The target is a RelE/ParE family toxin from a type II toxin-antitoxin system in Bacteroidota. The site is an exposed face of its β-sheet with the surrounding loops, and the binder is a helical, 80-residue miniprotein.

Target sequence: MATRKVVWSPRASKELKAILEFYILRNGNKRYSKKVLNSVEKLMTTIASNNHIGRPTSNDRTRVVTHDVFLIFYEISEDEINILSFWDNRQNPDNSITKVDP

Starting binder: MSMLEMVAEGILRRLRDPSYKPSLHDMFMDAKILYAAAKREGEERLKRELRKLIKAYRKGISKEEFRKKLLEILEKAENQ

Modelled complex:
């Protein structure tokens, strides 16, 4: 079975929390941060069942995936997907540099 | 090894492999990842060069030219 347990490192947890708190303070409400958290939960389910969706790095076990304006680094181990880092790569709310039409 | 270094080394290794045949979109995604990592780690020169390449993608740069420029950017950064 390809489904692995998703485990968040302390670093990644702290980074996600900081991102969610940033938008709560900026927006004056929790609406966007709740949306982000829900989408991240869906992404974790996808990674757990389809471990190779991210781009490989120099380490064959470590991958990076983009999710909207966020960047997620994860490591594939025997029974786990370890979330190593979670970054917000947006420069402004317009997302002009990161926005892509395929 | 930093996240930037790990991402950059992985991309560089793949671009140097003659059998590697990425789409333009694949390389653009790699450039965006590199840009985000460079920005976060304070690599300003690398960040500026990647921004220029990302803008060229939006203006219709060819796959071959994008690959060439991305490789040049990474090799320059490797030598620093």
């Amino acid at each position: 079975m390809a489904t692995r347990k998703v485990v968040w490192s302390p670093r990644a947890s702290k980074e996600l929390k900081a991102i969610l708190e940033f938008y709560i303070l900026r927006n004056g409400n929790k609406r966007y941060s709740k949306k982000v958290l829900n989408s991240v939960e869906k992404l974790m389910t996808t990674i757990a069942s389809n471990n190779h969706i991210g781009r490989p790095t120099s380490n064959d076990r470590t991958r990076v995936v983009t999710h909207d304006v966020f960047l997620i680094f994860y490591e594939i181990s025997e029974d786990e997907i370890n979330i190593l880092s979670f970054w917000d790569n947006r420069q402004n709310p317009d997302n002009s540099i990161t926005k892509v039409d395929p | 090894m930093s996240m930037l270094e790990m991402v950059a080394e992985g991309i560089l290794r793949r671009l140097r492999d003659p059998s590697y045949k990425p789409s333009l979109h694949d390389m653009f995604m790699d450039a965006k990842i590199l840009y985000a990592a460079a920005k976060r780690e304070g690599e300003e020169r690398l960040k500026r060069e990647l921004r220029k390449l990302i803008k060229a993608y939006r203006k219709g740069i060819s796959k071959e030219e994008f690959r060439k420029k991305l490789l040049e950017i990474l090799e320059k950064a490797e030598n620093q």

Every structure and outcome here is a computer prediction, with no binding measurements behind it.

At the start, binder helix 1 rests M3 and V7 on target F73. Helix 2 sets I33 against the sheet, pairs D26 and D30 with target R55, and pairs R40 with target E15. All swaps are in the binder, and each variant is built on and compared with the current lead, initially this starting design.

## Variant 1

V7→R/E9→D/R14→N/K32→R is computed to be strongly unfavorable. No reliable pose emerges, so only the old contacts offer clues. V7 lies on target F73, where arginine would push a charge into a nonpolar contact. Asparagine may also be too short to keep R14's hydrogen bond to the backbone of target P56.

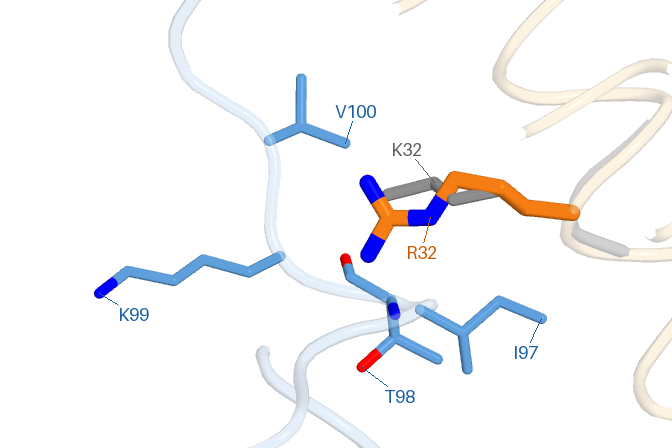
K32→R overlaid on the earlier pose near target I97 and V100, with the old side chain gray, the new one orange and target residues blue. Throughout, dashed lines are the polar contacts of just the one model drawn; a bond that most other predictions lack is treated as absent in the text.

## Variant 2

With M6→G/D26→E/K32→W/A37→N, computed binding goes down sharply, and the binder cannot be placed with confidence. Glycine removes the side chain that covers target T57 and T62, and tends to loosen helices. Asparagine brings a larger, polar group to where A37 meets target W87. Either could contribute.

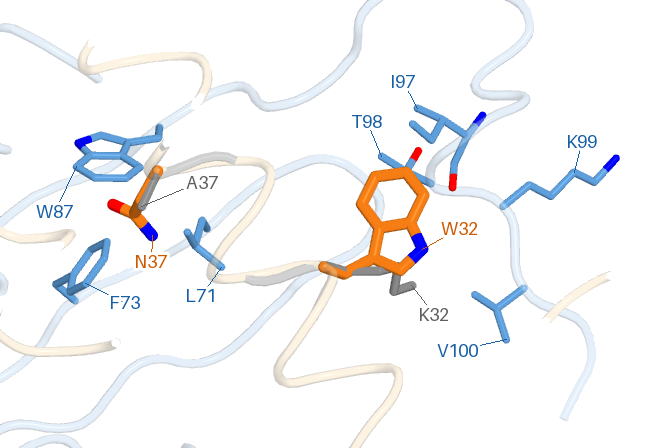
K32→W and A37→N on the earlier pose, with target F73, W87, I97 and V100.

## Variant 3

V7→L/A37→I is expected to reduce affinity greatly. The original residues touch target F73 and W87 respectively. Both replacements stay hydrophobic, yet no dependable complex forms, which suggests that at least one of these spots has little room for extra bulk.

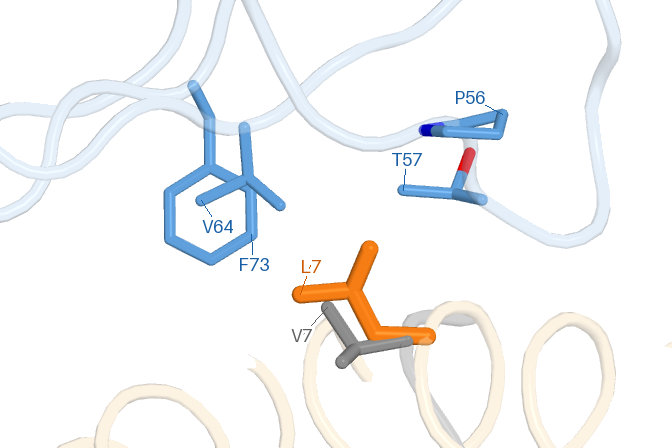
V7→L superimposed on the earlier pose, near target T57, V64 and F73.

## Variant 4

M3→R/M6→I/R14→G/M29→E makes the modelled interaction much weaker, leaving the pose uncertain. Arginine puts a charge where M3 lies across target F73 and W87, while glycine gives up R14's hold on target P56. The swaps at M6, beside target T57, and M29, beside target T66, cannot be judged separately here.

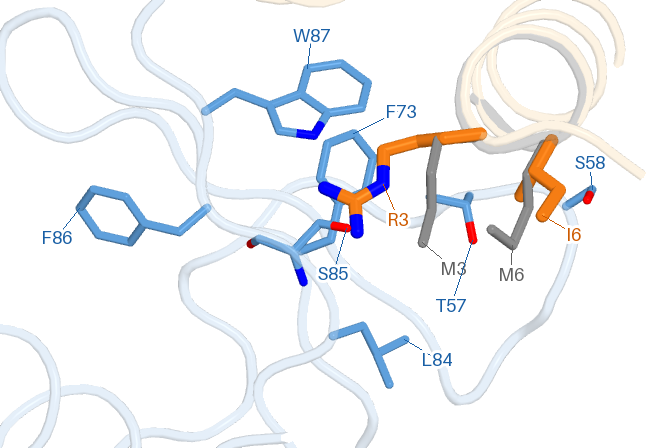
M3→R and M6→I on the earlier pose, with target T57, S58, F73 and W87.

## Variant 5

The M3→I/R40→V variant is expected to be a far weaker binder, and it has no trustworthy pose. Both original side chains reach target W87, and shorter, β-branched ones may leave that ring uncovered. Valine also cannot replace the salt bridge to target E15.

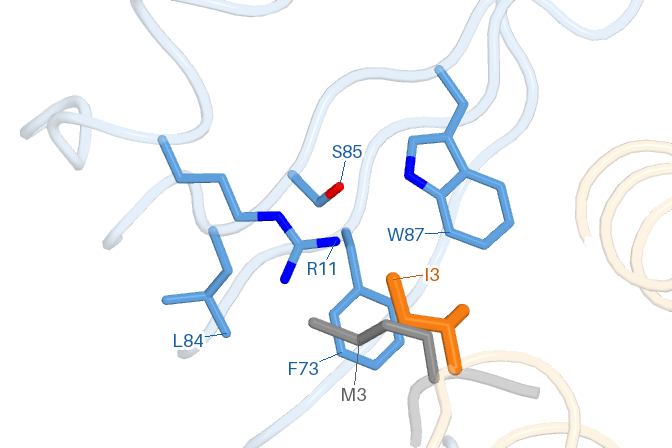
M3→I with target F73, L84, S85 and W87.

## Variant 6

For M3→S/D30→P/R58→A, computed binding drops steeply and no clear docking remains. Proline is a plausible culprit, since it removes D30's salt bridge to target R55 and probably distorts helix 2. However, serine also offers little to target F73 and W87, and alanine cannot keep R58's hydrogen bond to the backbone of target S96.

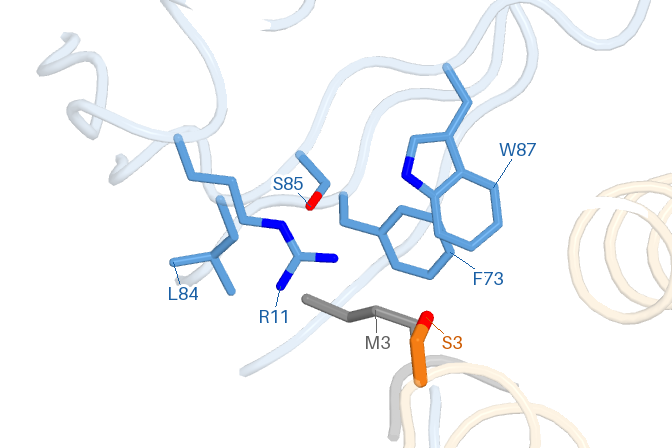
M3→S overlaid on the earlier pose beside target F73, S85 and W87.

## Variant 7

M6→T/R14→L/D26→Y/K32→Q is computed to be highly unfavorable, so the starting design remains the current lead. The placement is unreliable, but the old contacts cluster on one target loop: M6 meets T57, R14 bonds to P56, and D26 pairs with R55. Losing charge and hydrogen bonding there plausibly loosens the grip.

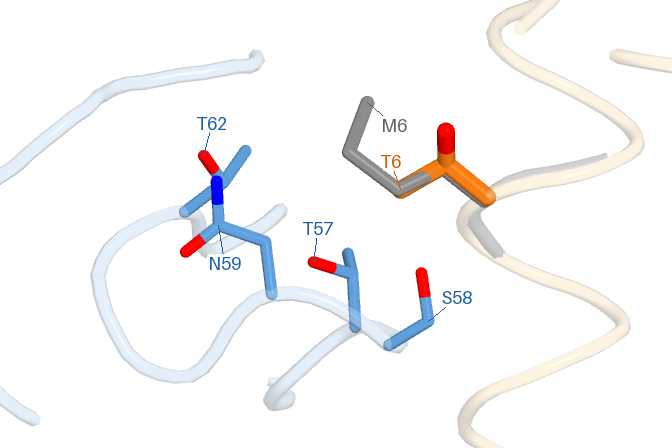
M6→T on the earlier pose, among target T57, S58, N59 and T62.

## Variant 8

M1→P/M3→Y/A36→F is expected to enhance affinity, and it becomes the current lead. Y3 keeps methionine's contacts with target F73 and W87 and adds S85. F36 still touches target N89 and now reaches T98. P1 makes no steady contact, and binder R13 loses its hydrogen bond to the backbone of target S58. The broad aromatic rings probably cover this surface more fully, though no single swap can take the credit.

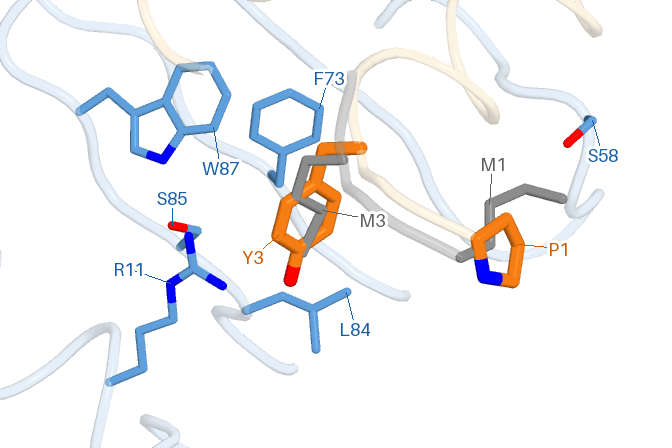
M3→Y and M1→P with target S58, F73, S85 and W87.

## Variant 9

With V7→Q/R14→W/R40→M/R58→L, the modelled interaction gets far weaker and the pose becomes doubtful. R58 only grazes target S96 in the current lead, so the other swaps seem likelier causes. They put an amide against target F73 and remove the arginines that bond to target P56 and E15.

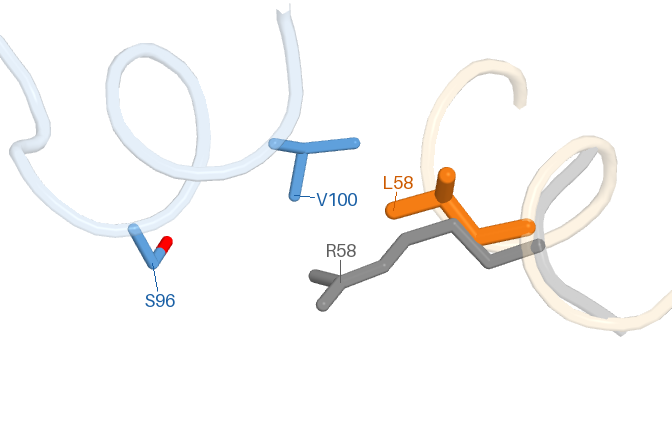
R58→L superimposed on the earlier pose, near target S96 and V100.

## Variant 10

With M6→I/E9→R, computed binding goes up, and both swaps are carried forward. I6 keeps the packing on target T57 and the backbone pairing with S58, while adding contact with target T62 and V100 and another hydrogen bond to S58. R9 only brushes target S58, where E9 rested against it.

The pose also shifts. Binder P1 and Y3 gain backbone hydrogen bonds to target V100 and T98 respectively, while binder Y3, Y35 and F36 leave target W87, I97 and T98. Isoleucine may simply fit this loop better. Its presence in variant 4 shows why a poor combination does not condemn each member.

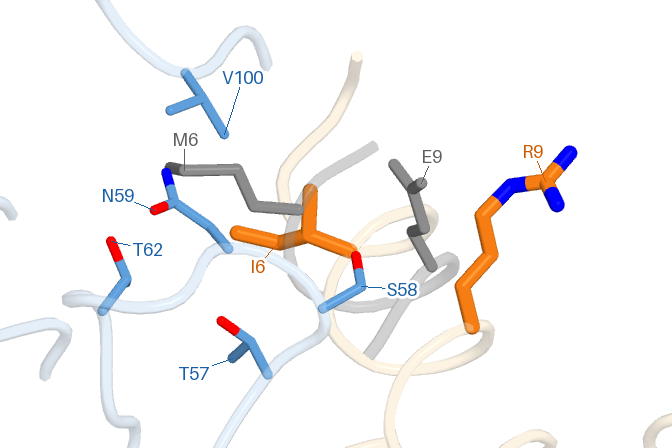
M6→I and E9→R with target T57, S58, T62 and V100.

## Variant 11

I6→Q/G10→V/K32→N/I33→V is expected to reduce affinity substantially, with no convincing pose. I33 spans target R55, V64, T66 and L71, and K32 now lies on target T66, so shortening both probably thins the central packing. Glutamine also makes position 6 polar, and V10 may crowd target T57 and S58.

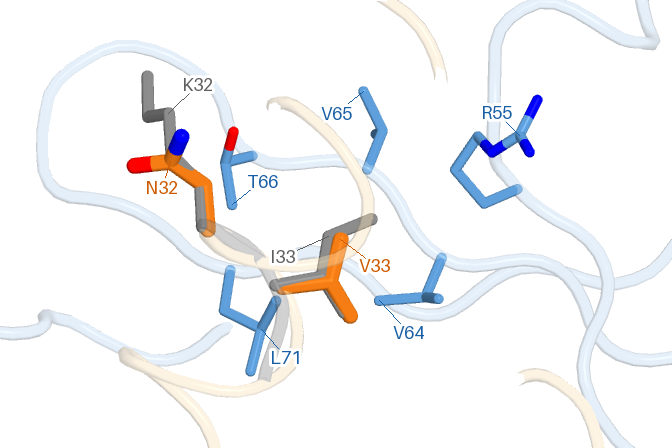
I33→V and K32→N on the earlier pose, with target R55, V64, T66 and L71.

## Variant 12

I6→E/R9→E/K39→R/R40→K sends computed binding far down and leaves the complex unresolved. Glutamate would partly bury a charge against target T57 and T62. The conservative swaps may matter too: K39 bonds to the backbone of target N89, and lysine lacks the flat guanidinium group that helps R40 bond to target S85 while lying on W87.

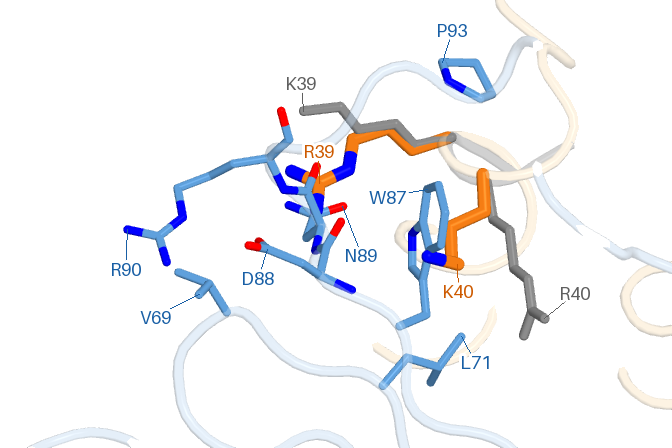
R40→K and K39→R overlaid on the earlier pose, near target L71, W87 and N89.

## Variant 13

Y3→W/K32→A/F36→I is computed to be very unfavorable, and no credible pose remains. In the current lead, Y3 fits among target F73, S85 and T98 through V100, where tryptophan may be too large. F36 covers target T66, V69, F70, L71 and N89, a patch isoleucine probably cannot span. Alanine also trims the side chain that K32 lays on target T66.

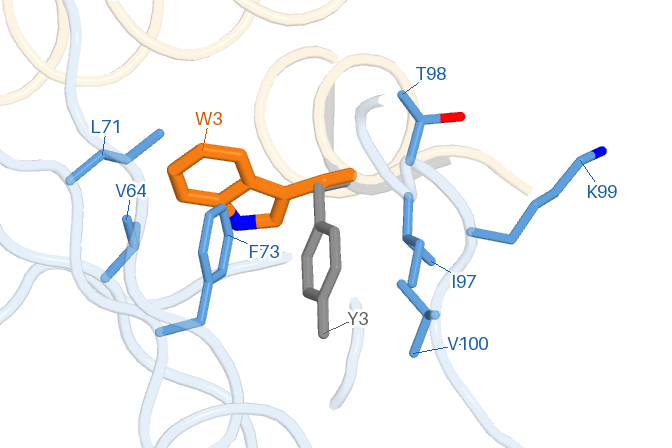
Y3→W on the earlier pose, beside target F73, T98, K99 and V100.

## Variant 14

V7→A/H25→K/M29→E/L50→M makes the modelled interaction stronger, and this becomes the current lead. A7 still touches target F73, and binder I6 now reaches that ring too, perhaps because alanine leaves room. E29 trades methionine's packing on target R55 for a hydrogen bond to target T66, a natural partner for a carboxylate. Binder R40 regains its salt bridge to target E15. Positions 25 and 50 make no steady target contact before or after, so contacts cannot explain any part they play.

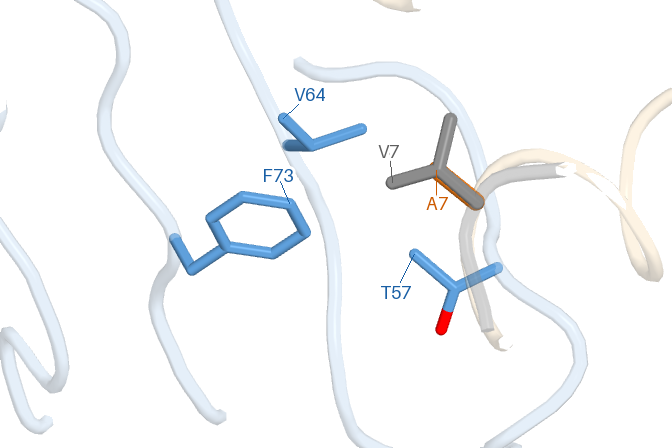
V7→A with target T57, V64 and F73.

## Variant 15

A7→V/R40→L/R51→Y is expected to give a much weaker binder, and its placement is uncertain. Earlier leads tolerate V7, and R51 has no steady target contact, so suspicion falls on position 40. Leucine could touch target W87 but cannot bond to target E15 or S85.

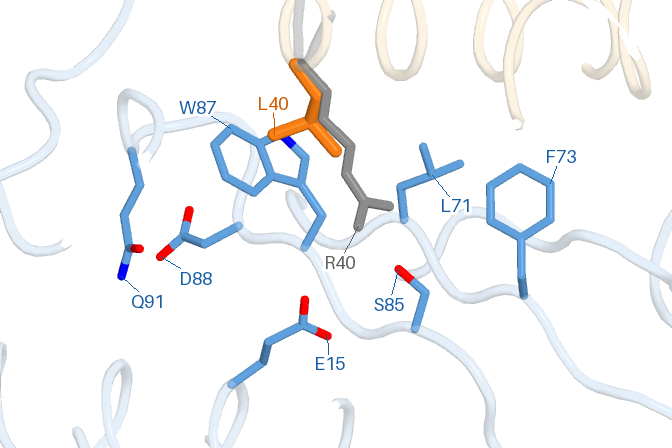
R40→L superimposed on the earlier pose, near target E15, S85 and W87.

## Variant 16

With I6→N/R13→K, computed binding falls a long way. The binder docks in a shifted pose, where N6 keeps the backbone bonds to target S58 and adds a side-chain one, but loses the packing on target T57, T62 and F73. K13 lets go of target S58 and binder A7 leaves target F73, although Y3 picks up target L84. An extra hydrogen bond apparently does not repay the lost packing.

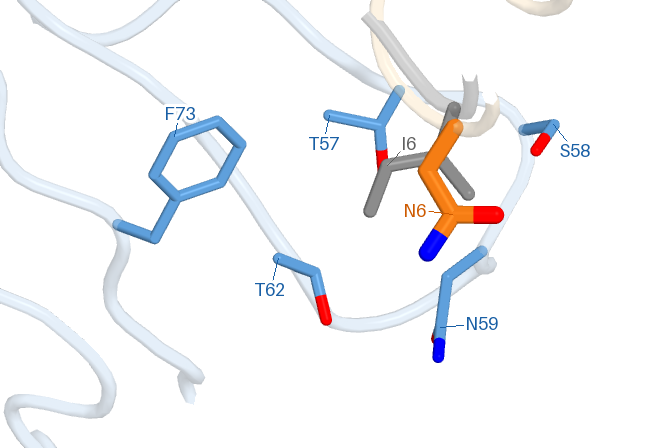
I6→N with target T57, S58, T62 and F73.

## Variant 17

R13→E/D30→P/Y35→F/R40→F is computed to be severely unfavorable, without a reliable pose. The swaps remove the salt bridges to target R55 and E15 and again put proline inside helix 2. These probably outweigh the changes at R13, which rests on target S58, and Y35, which skims target N89.

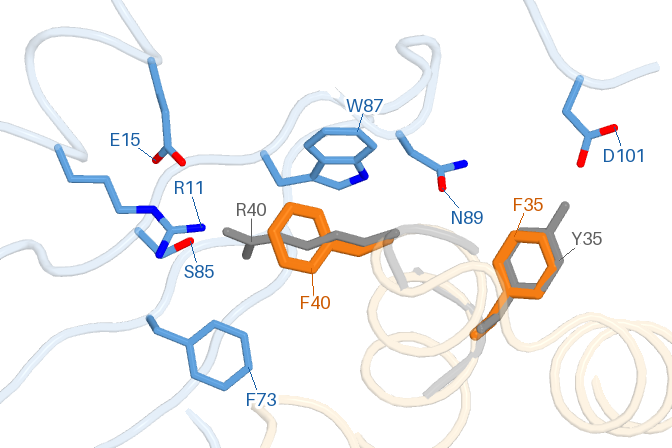
R40→F and Y35→F on the earlier pose, with target E15, S85, W87 and N89.

## Variant 18

R13→L/F36→K is expected to reduce affinity markedly, and no clear binding mode survives. Lysine replaces the ring covering target V69, F70 and L71 with a flexible, charged chain that probably suits this nonpolar patch poorly. Changing R13's contact with target S58 may contribute as well.

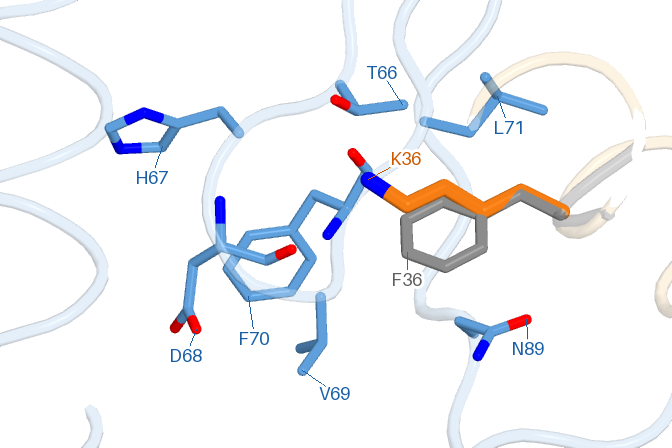
F36→K overlaid on the earlier pose, among target T66, V69, F70, L71 and N89.

## What the target wants

The best design overall is variant 14, which is expected to be a far stronger binder than the start. It carries M1→P/M3→Y/M6→I/V7→A/E9→R/H25→K/M29→E/A36→F/L50→M.

Final binder: PSYLEIAARGILRRLRDPSYKPSLKDMFEDAKILYFAAKREGEERLKREMRKLIKAYRKGISKEEFRKKLLEILEKAENQ

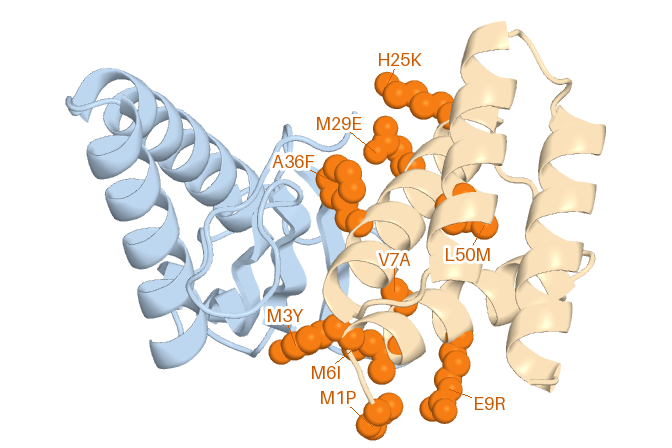
The whole final complex, with the target pale blue, the binder pale orange and side chains that differ from the start as orange spheres.

The predictions favor a closely fitted hydrophobic center. On binder helix 1, that means tyrosine at 3, isoleucine at 6 and a small residue at 7 around target F73, with the backbone of position 6 bonded to target S58. On helix 2, it means I33 on target V64 and phenylalanine at 36 across target V69 through L71.

Around that center, they favor matched polar partners. Binder D26, D30 and Y20 hold target R55, while binder R14, E29 and K39 bond to target P56, T66 and N89 respectively. Arginine at 40 engages target E15, S85 and W87 together, and every variant replacing it fares much worse.

The predictions disfavor combinations that put strongly polar side chains at 6, 7 or 36, add bulk at 7 or 37, remove the salt bridges, or place proline within helix 2. Because every variant changes several residues, these single-position preferences remain inferences.